Side-chain changes in a minibinder against RimI

The target was the ribosomal protein S18 acetylase RimI from Bacteroidota.

Target sequence: MKIRAYQSTDQAAVMELLRLNTPTYFAPEESQDLRYYLDNEREYYFVVEENGTVVGCGGFNCADCPPDTAKISWDIFHPDSQGKGLGTALLKYRLEQLQAMGICNVVVRTSQLVYCFYEKLGFKLVYQQPNYWAEGFDLYQMLLILEQTPFDTH

Starting binder: MTEKEKKIEKLLQEGKIDVPLNVAIVKARYPEYSDEEARDLVERAIEFIKHELKKLGLPIEEVRSQ

Predicted complex (target, then binder):
Amino acid sequence: MKIRAYQSTDQAAVMELLRLNTPTYFAPEESQDLRYYLDNEREYYFVVEENGTVVGCGGFNCADCPPDTAKISWDIFHPDSQGKGLGTALLKYRLEQLQAMGICNVVVRTSQLVYCFYEKLGFKLVYQQPNYWAEGFDLYQMLLILEQTPFDTH
Amino acid sequence: MTEKEKKIEKLLQEGKIDVPLNVAIVKARYPEYSDEEARDLVERAIEFIKHELKKLGLPIEEVRSQ
Repeated sequence: MKIRAYQSTDQAAVMELLRLNTPTYFAPEESQDLRYYLDNEREYYFVVEENGTVVGCGGFNCADCPPDTAKISWDIFHPDSQGKGLGTALLKYRLEQLQAMGICNVVVRTSQLVYCFYEKLGFKLVYQQPNYWAEGFDLYQMLLILEQTPFDTH
Repeated sequence: MTEKEKKIEKLLQEGKIDVPLNVAIVKARYPEYSDEEARDLVERAIEFIKHELKKLGLPIEEVRSQ
């Protein structure tokens, strides 16, 4: 398993990951939103490879967030690759970078269908709004506070 | 109405996200949290929502339509 920066040549593979997760986890109309994101809003975006095949993706955005805040953006994994810890590895990879950047507040805006994944990694569910993304797809807004622990030199 | 009054009106509108209810939901889900800790989480979430609405030009009512 290898995590690397997204390149524009990966767009077809990333769009296929979305298709494979639709309609189970995403509404059909979200494909236009992802394409727009990849073309116009992407900041730090990554793909996960297994044996040269893209099997997952996800990133983060900082520029359009409040100070000291980042948003986890567009986490999508191949259905056959779930349960292998790839999502956890990619999230931890990004949280380490965010902490090194001095980010204190990490937000994810997800759905009632997938929020438990983030909760297991310490995100707290702090706000929800029914049918926000589409009918049957609620907003579950979650927050992780990254604290700097004082260095212990005992 | 002045800009200060418009800002206060906007903050009152965001209070309609029902902060006490969301604090109660957070405390029910995470019983280890004090009232203050739960309120801090909810207020941080509201600040992010405010930022998203300003960035996108969306009306506050969309956040309140729940």

None of these binders was made or tested; all structures and binding effects are predictions.

In the first trial, the binder bearing N22->A and F48->Y was predicted to engage the target far less tightly than the incumbent, the starting design. Binder N22, in helix 2, had only grazed target V126 and Y127, while F48, in helix 3, had rested on target P66, T69, K71, V107 and R109. The variant had no reliable docking, and neither mutation could be singled out.

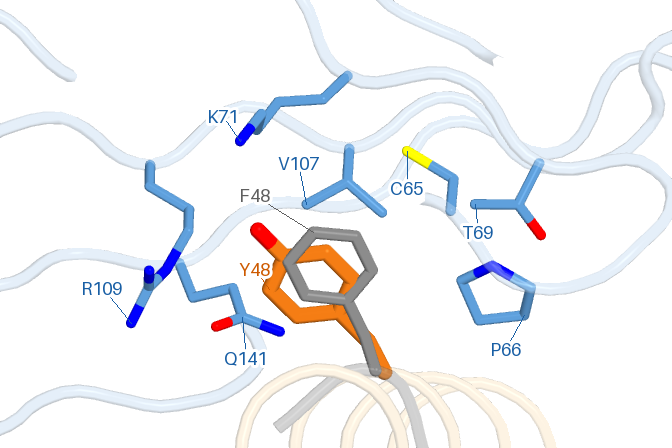
F48->Y, overlaid on the earlier pose near target P66, V107 and R109, with the old side chain gray, the new one orange and target residues blue. Each close-up shows one of several predicted models, with close polar atoms joined by dashes; the description keeps to bonds found in a majority of the models.

The predicted effect of H51->F on affinity was beneficial. In helix 3, the histidine had packed against the target's D64, C65 and P66 loop and hydrogen-bonded to the D64 backbone. Phenylalanine gave up that bond but kept the packing, so a hydrophobic ring probably suited the cysteine and proline better. The pose also shifted, letting binder K4 and K7 form salt bridges with target D64 and D33, respectively. This variant became the incumbent.

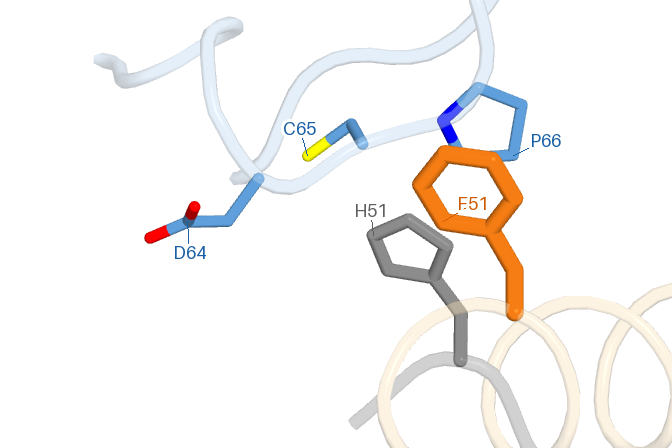
H51->F beside target D64, C65 and P66.

For modelled binding, R29->L was severely detrimental. The helix 2 arginine had formed a salt bridge with target E119, hydrogen-bonded to Y115 and lain against Y115 and L125. Leucine can offer packing but neither polar interaction, which may be why no dependable pose emerged.

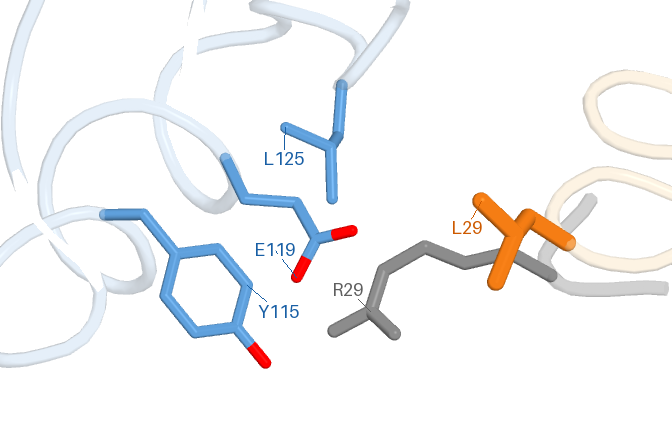
R29->L near target Y115, E119 and L125.

The binder with E32->D and V42->A was a weaker predicted hit than the incumbent. Its loop residue E32 had just reached target K124, and V42 in helix 3 had brushed target V126; neither shorter replacement held a contact. The salt bridges from binder K4 and K7 also disappeared despite new packing elsewhere, suggesting that the binder had settled differently.

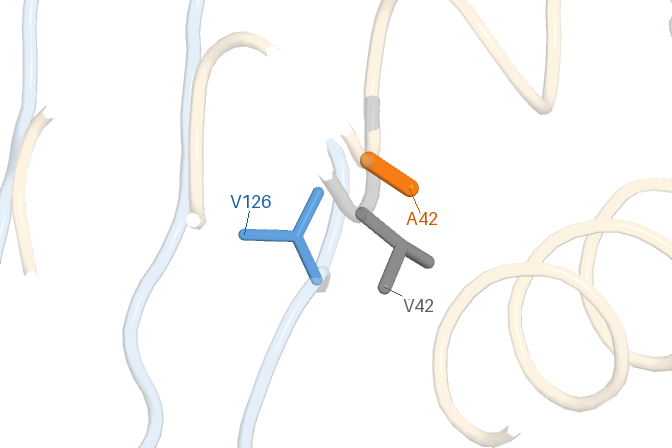
V42->A near target V126.

With Y30->R and F48->Y, affinity was expected to fall steeply. Binder Y30, in the loop after helix 2, had hydrogen-bonded to target E119 and the L125 backbone while packing on E119 and K124. Arginine might pair with the glutamate, but would replace a rigid ring with a positive charge beside the lysine. No convincing pose was found, and with the ring at 48 also altered, the cause remained ambiguous.

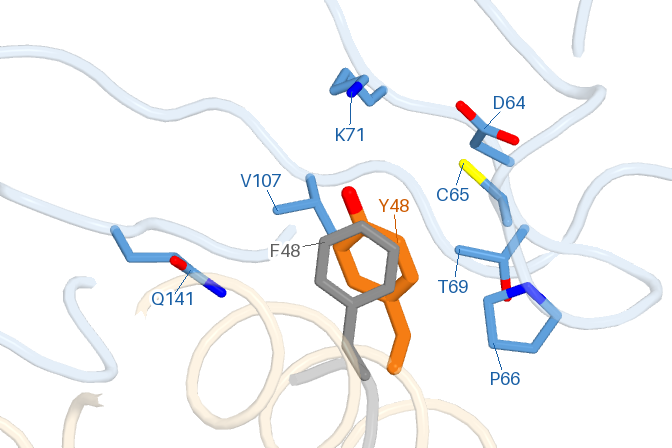
F48->Y among target C65, P66, T69 and V107.

The binder bearing A45->T was predicted to engage the target more tightly than the incumbent. The alanine in helix 3 had sat against target V126; threonine kept that contact and reached target Q141 too. A slightly larger side chain plausibly filled spare room against these strands. Binder L41 also gained packing on target L143, although binder F48 lost target R109. The mutation was carried forward.

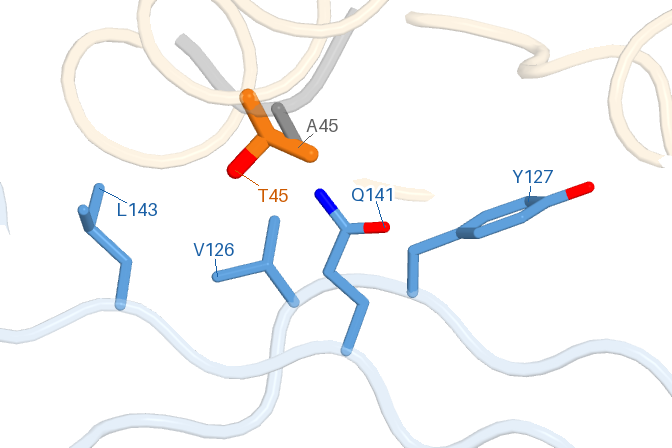
A45->T beside target V126 and Q141.

The computed effect of N22->P on affinity was detrimental. The asparagine's faint contact with target V126 and Y127 vanished, as did the salt bridge from binder K4 to target D64, while other contacts formed. Proline lacks a backbone amide hydrogen and may have disturbed helix 2, rearranging the interface indirectly.

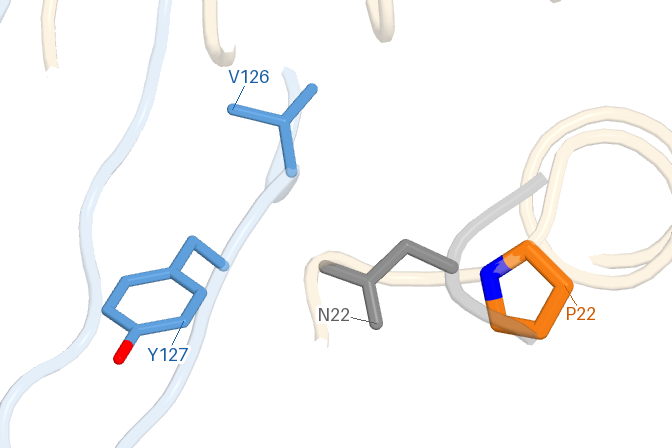
N22->P near target V126 and Y127.

In the prediction, I8->L with L12->A was beneficial for binding. Both lay in helix 1: position 8 skimmed target R109 and Y132 before and after, and position 12 never had a stable contact. Their own contacts therefore did not explain the gain. The helix may have reseated, since binder L11 now packed on target Y127, binder K16 made a backbone hydrogen bond to that tyrosine, and binder E3 met target D33, though some contacts elsewhere were lost. Both mutations entered the incumbent.

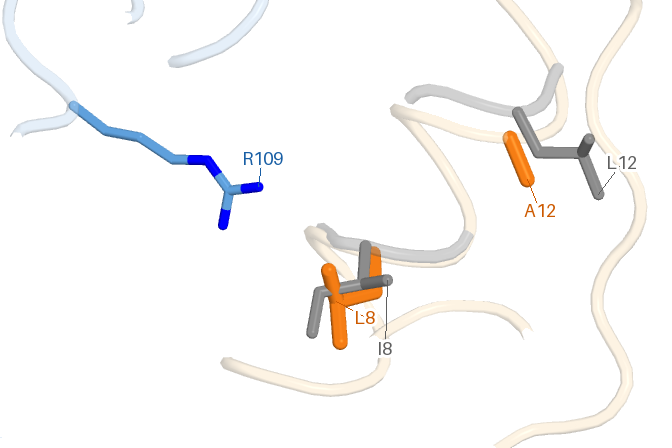
I8->L and L12->A, with target R109.

The binder with F48->Y alone was a predicted hit comparable to the incumbent, which kept its phenylalanine. Either ring packed on target C65, P66, T69, V107 and R109, although the variant lost the salt bridge from binder E52 to target K71. This tolerance of a hydroxyl cast suspicion on N22->A and Y30->R in the earlier pairs, with the caveat that the background had since changed.

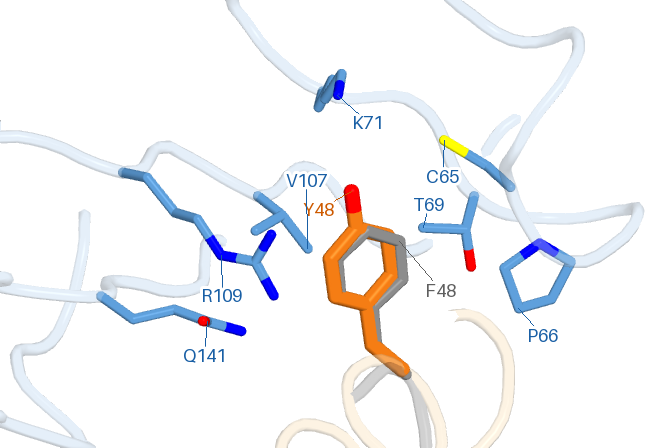
F48->Y against target C65, P66, T69, V107 and R109.

With E32->D alone, affinity was expected to hold steady, and the incumbent stayed. Shortening the acid removed only a marginal contact with target K124. That pointed tentatively to V42->A as the source of the earlier loss, perhaps through poorer hydrophobic packing near target V126.

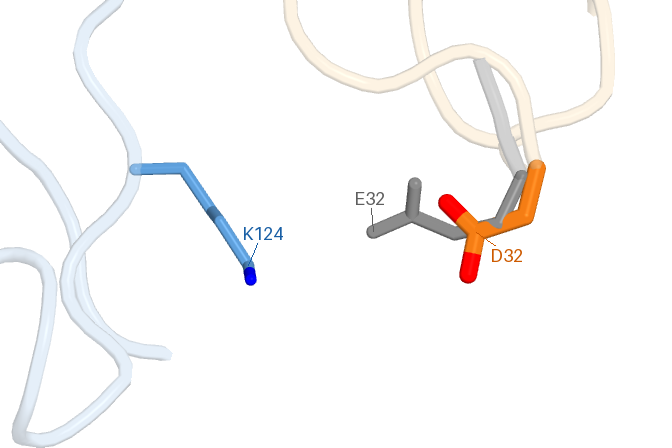
E32->D near target K124.

The binder bearing Y33->D was predicted to engage the target about as tightly as the incumbent, and was not kept. This loop position traded aromatic packing on target K124 for a salt bridge with it, while binder F48 slipped off target R109. Apparently either kind of partner served the lysine.

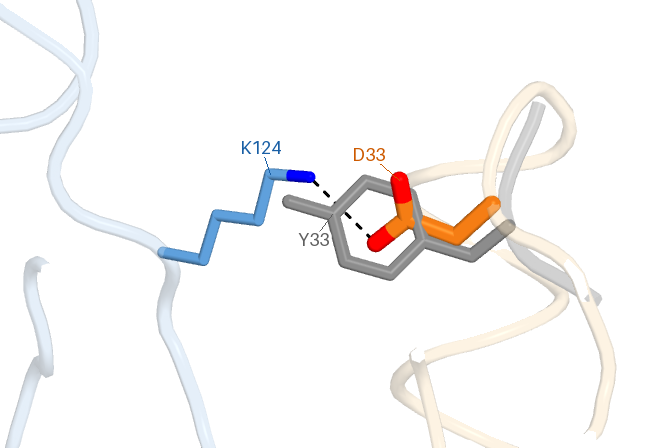
Y33->D beside target K124.

The modelled effect of K10->E with L11->N on affinity was strongly detrimental. In helix 1, the lysine had hydrogen-bonded to the backbone of target N131 and packed on Y132; glutamate, which cannot donate such a bond, made no lasting contact. The leucine had touched target Y127 and Y132, but the polar asparagine retained only Y132, and binder K16 lost its bond to target Y127. Either mutation could have loosened the hold on this aromatic patch.

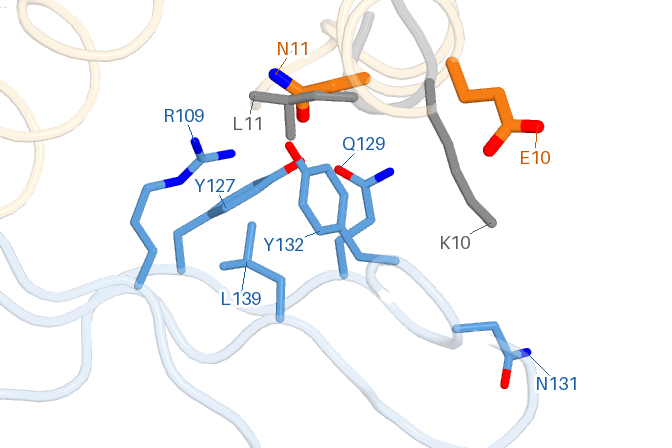
K10->E and L11->N near target Y127, N131 and Y132.

For predicted binding, F51->L was sharply detrimental. Phenylalanine had covered target C65 and P66, whereas leucine touched only P66. Together with the histidine result, this suggested that the loop needed a side chain both hydrophobic and broadly flat.

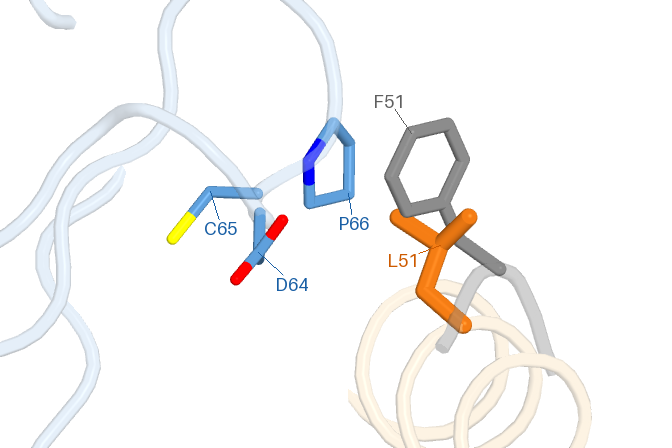
F51->L beside target C65 and P66.

The binder with D40->E was a comparable hit in the calculation and did not replace the incumbent. Both acids, on helix 3, scarcely reached target I145, so the extra methylene presumably had little to do.

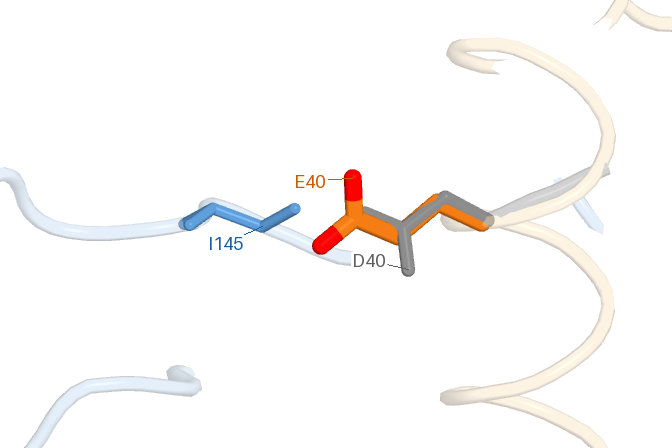
D40->E near target I145.

With Y30->R and F51->L, affinity was expected to drop heavily. The tyrosine that had bonded to target E119 and L125 and the ring that had covered target C65 and P66 were both gone, and no credible pose remained. F51->L alone had been costly but still docked, so arginine probably added damage, though it was never tried by itself.

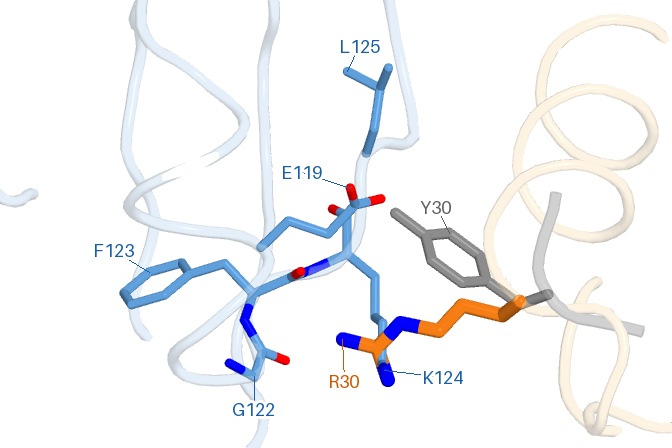
Y30->R, overlaid on the earlier pose near target E119, K124 and L125.

The binder bearing F51->W was predicted to engage the target about as tightly as the incumbent, which was retained. Tryptophan preserved the packing on target C65 and P66 and added D64, while binder F48 lost target R109. A larger aromatic face evidently fitted, without net benefit.

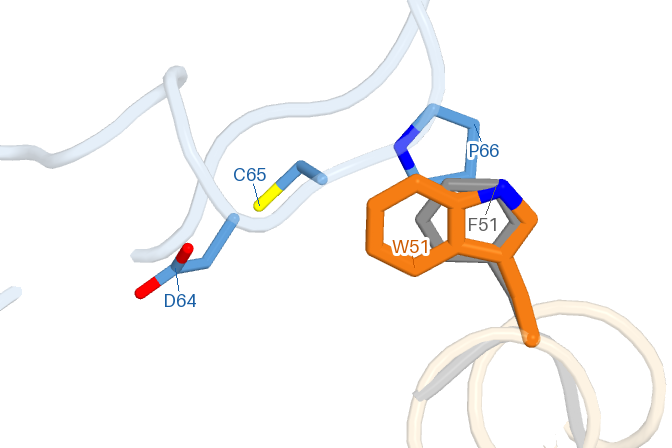
F51->W against target D64, C65 and P66.

The best design overall carried I8->L, L12->A, A45->T and H51->F. It had a confidently modelled interface and was predicted to bind far better than the start.

Final binder: MTEKEKKLEKLAQEGKIDVPLNVAIVKARYPEYSDEEARDLVERTIEFIKFELKKLGLPIEEVRSQ

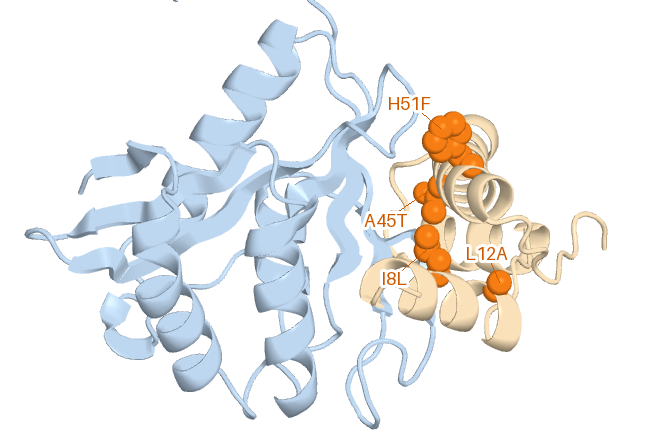
The whole final complex, with the target pale blue, the binder pale orange and side chains that differ from the start as orange spheres.

The predictions favor aromatic rings on helix 3 against the target's C65 and P66 loop: phenylalanine or tryptophan at binder position 51, rather than leucine or histidine, and phenylalanine or tyrosine at 48. Against target V126, they favor threonine over alanine at binder 45 and, less certainly, valine at 42. Around target E119, they favor the charge and hydrogen bonding of binder R29 and probably the hydroxyl-bearing ring of Y30.

In helix 1, they favor keeping binder K10 and L11 against target Y127, N131 and Y132, along with L8 and A12, each pair having been assessed only together. Binder positions 32, 33 and 40 tolerated the acidic replacements tried. The changes to avoid are leucine at binder 29 or 51, proline at 22, the glutamate and asparagine pair at 10 and 11, and probably alanine at 22 and arginine at 30.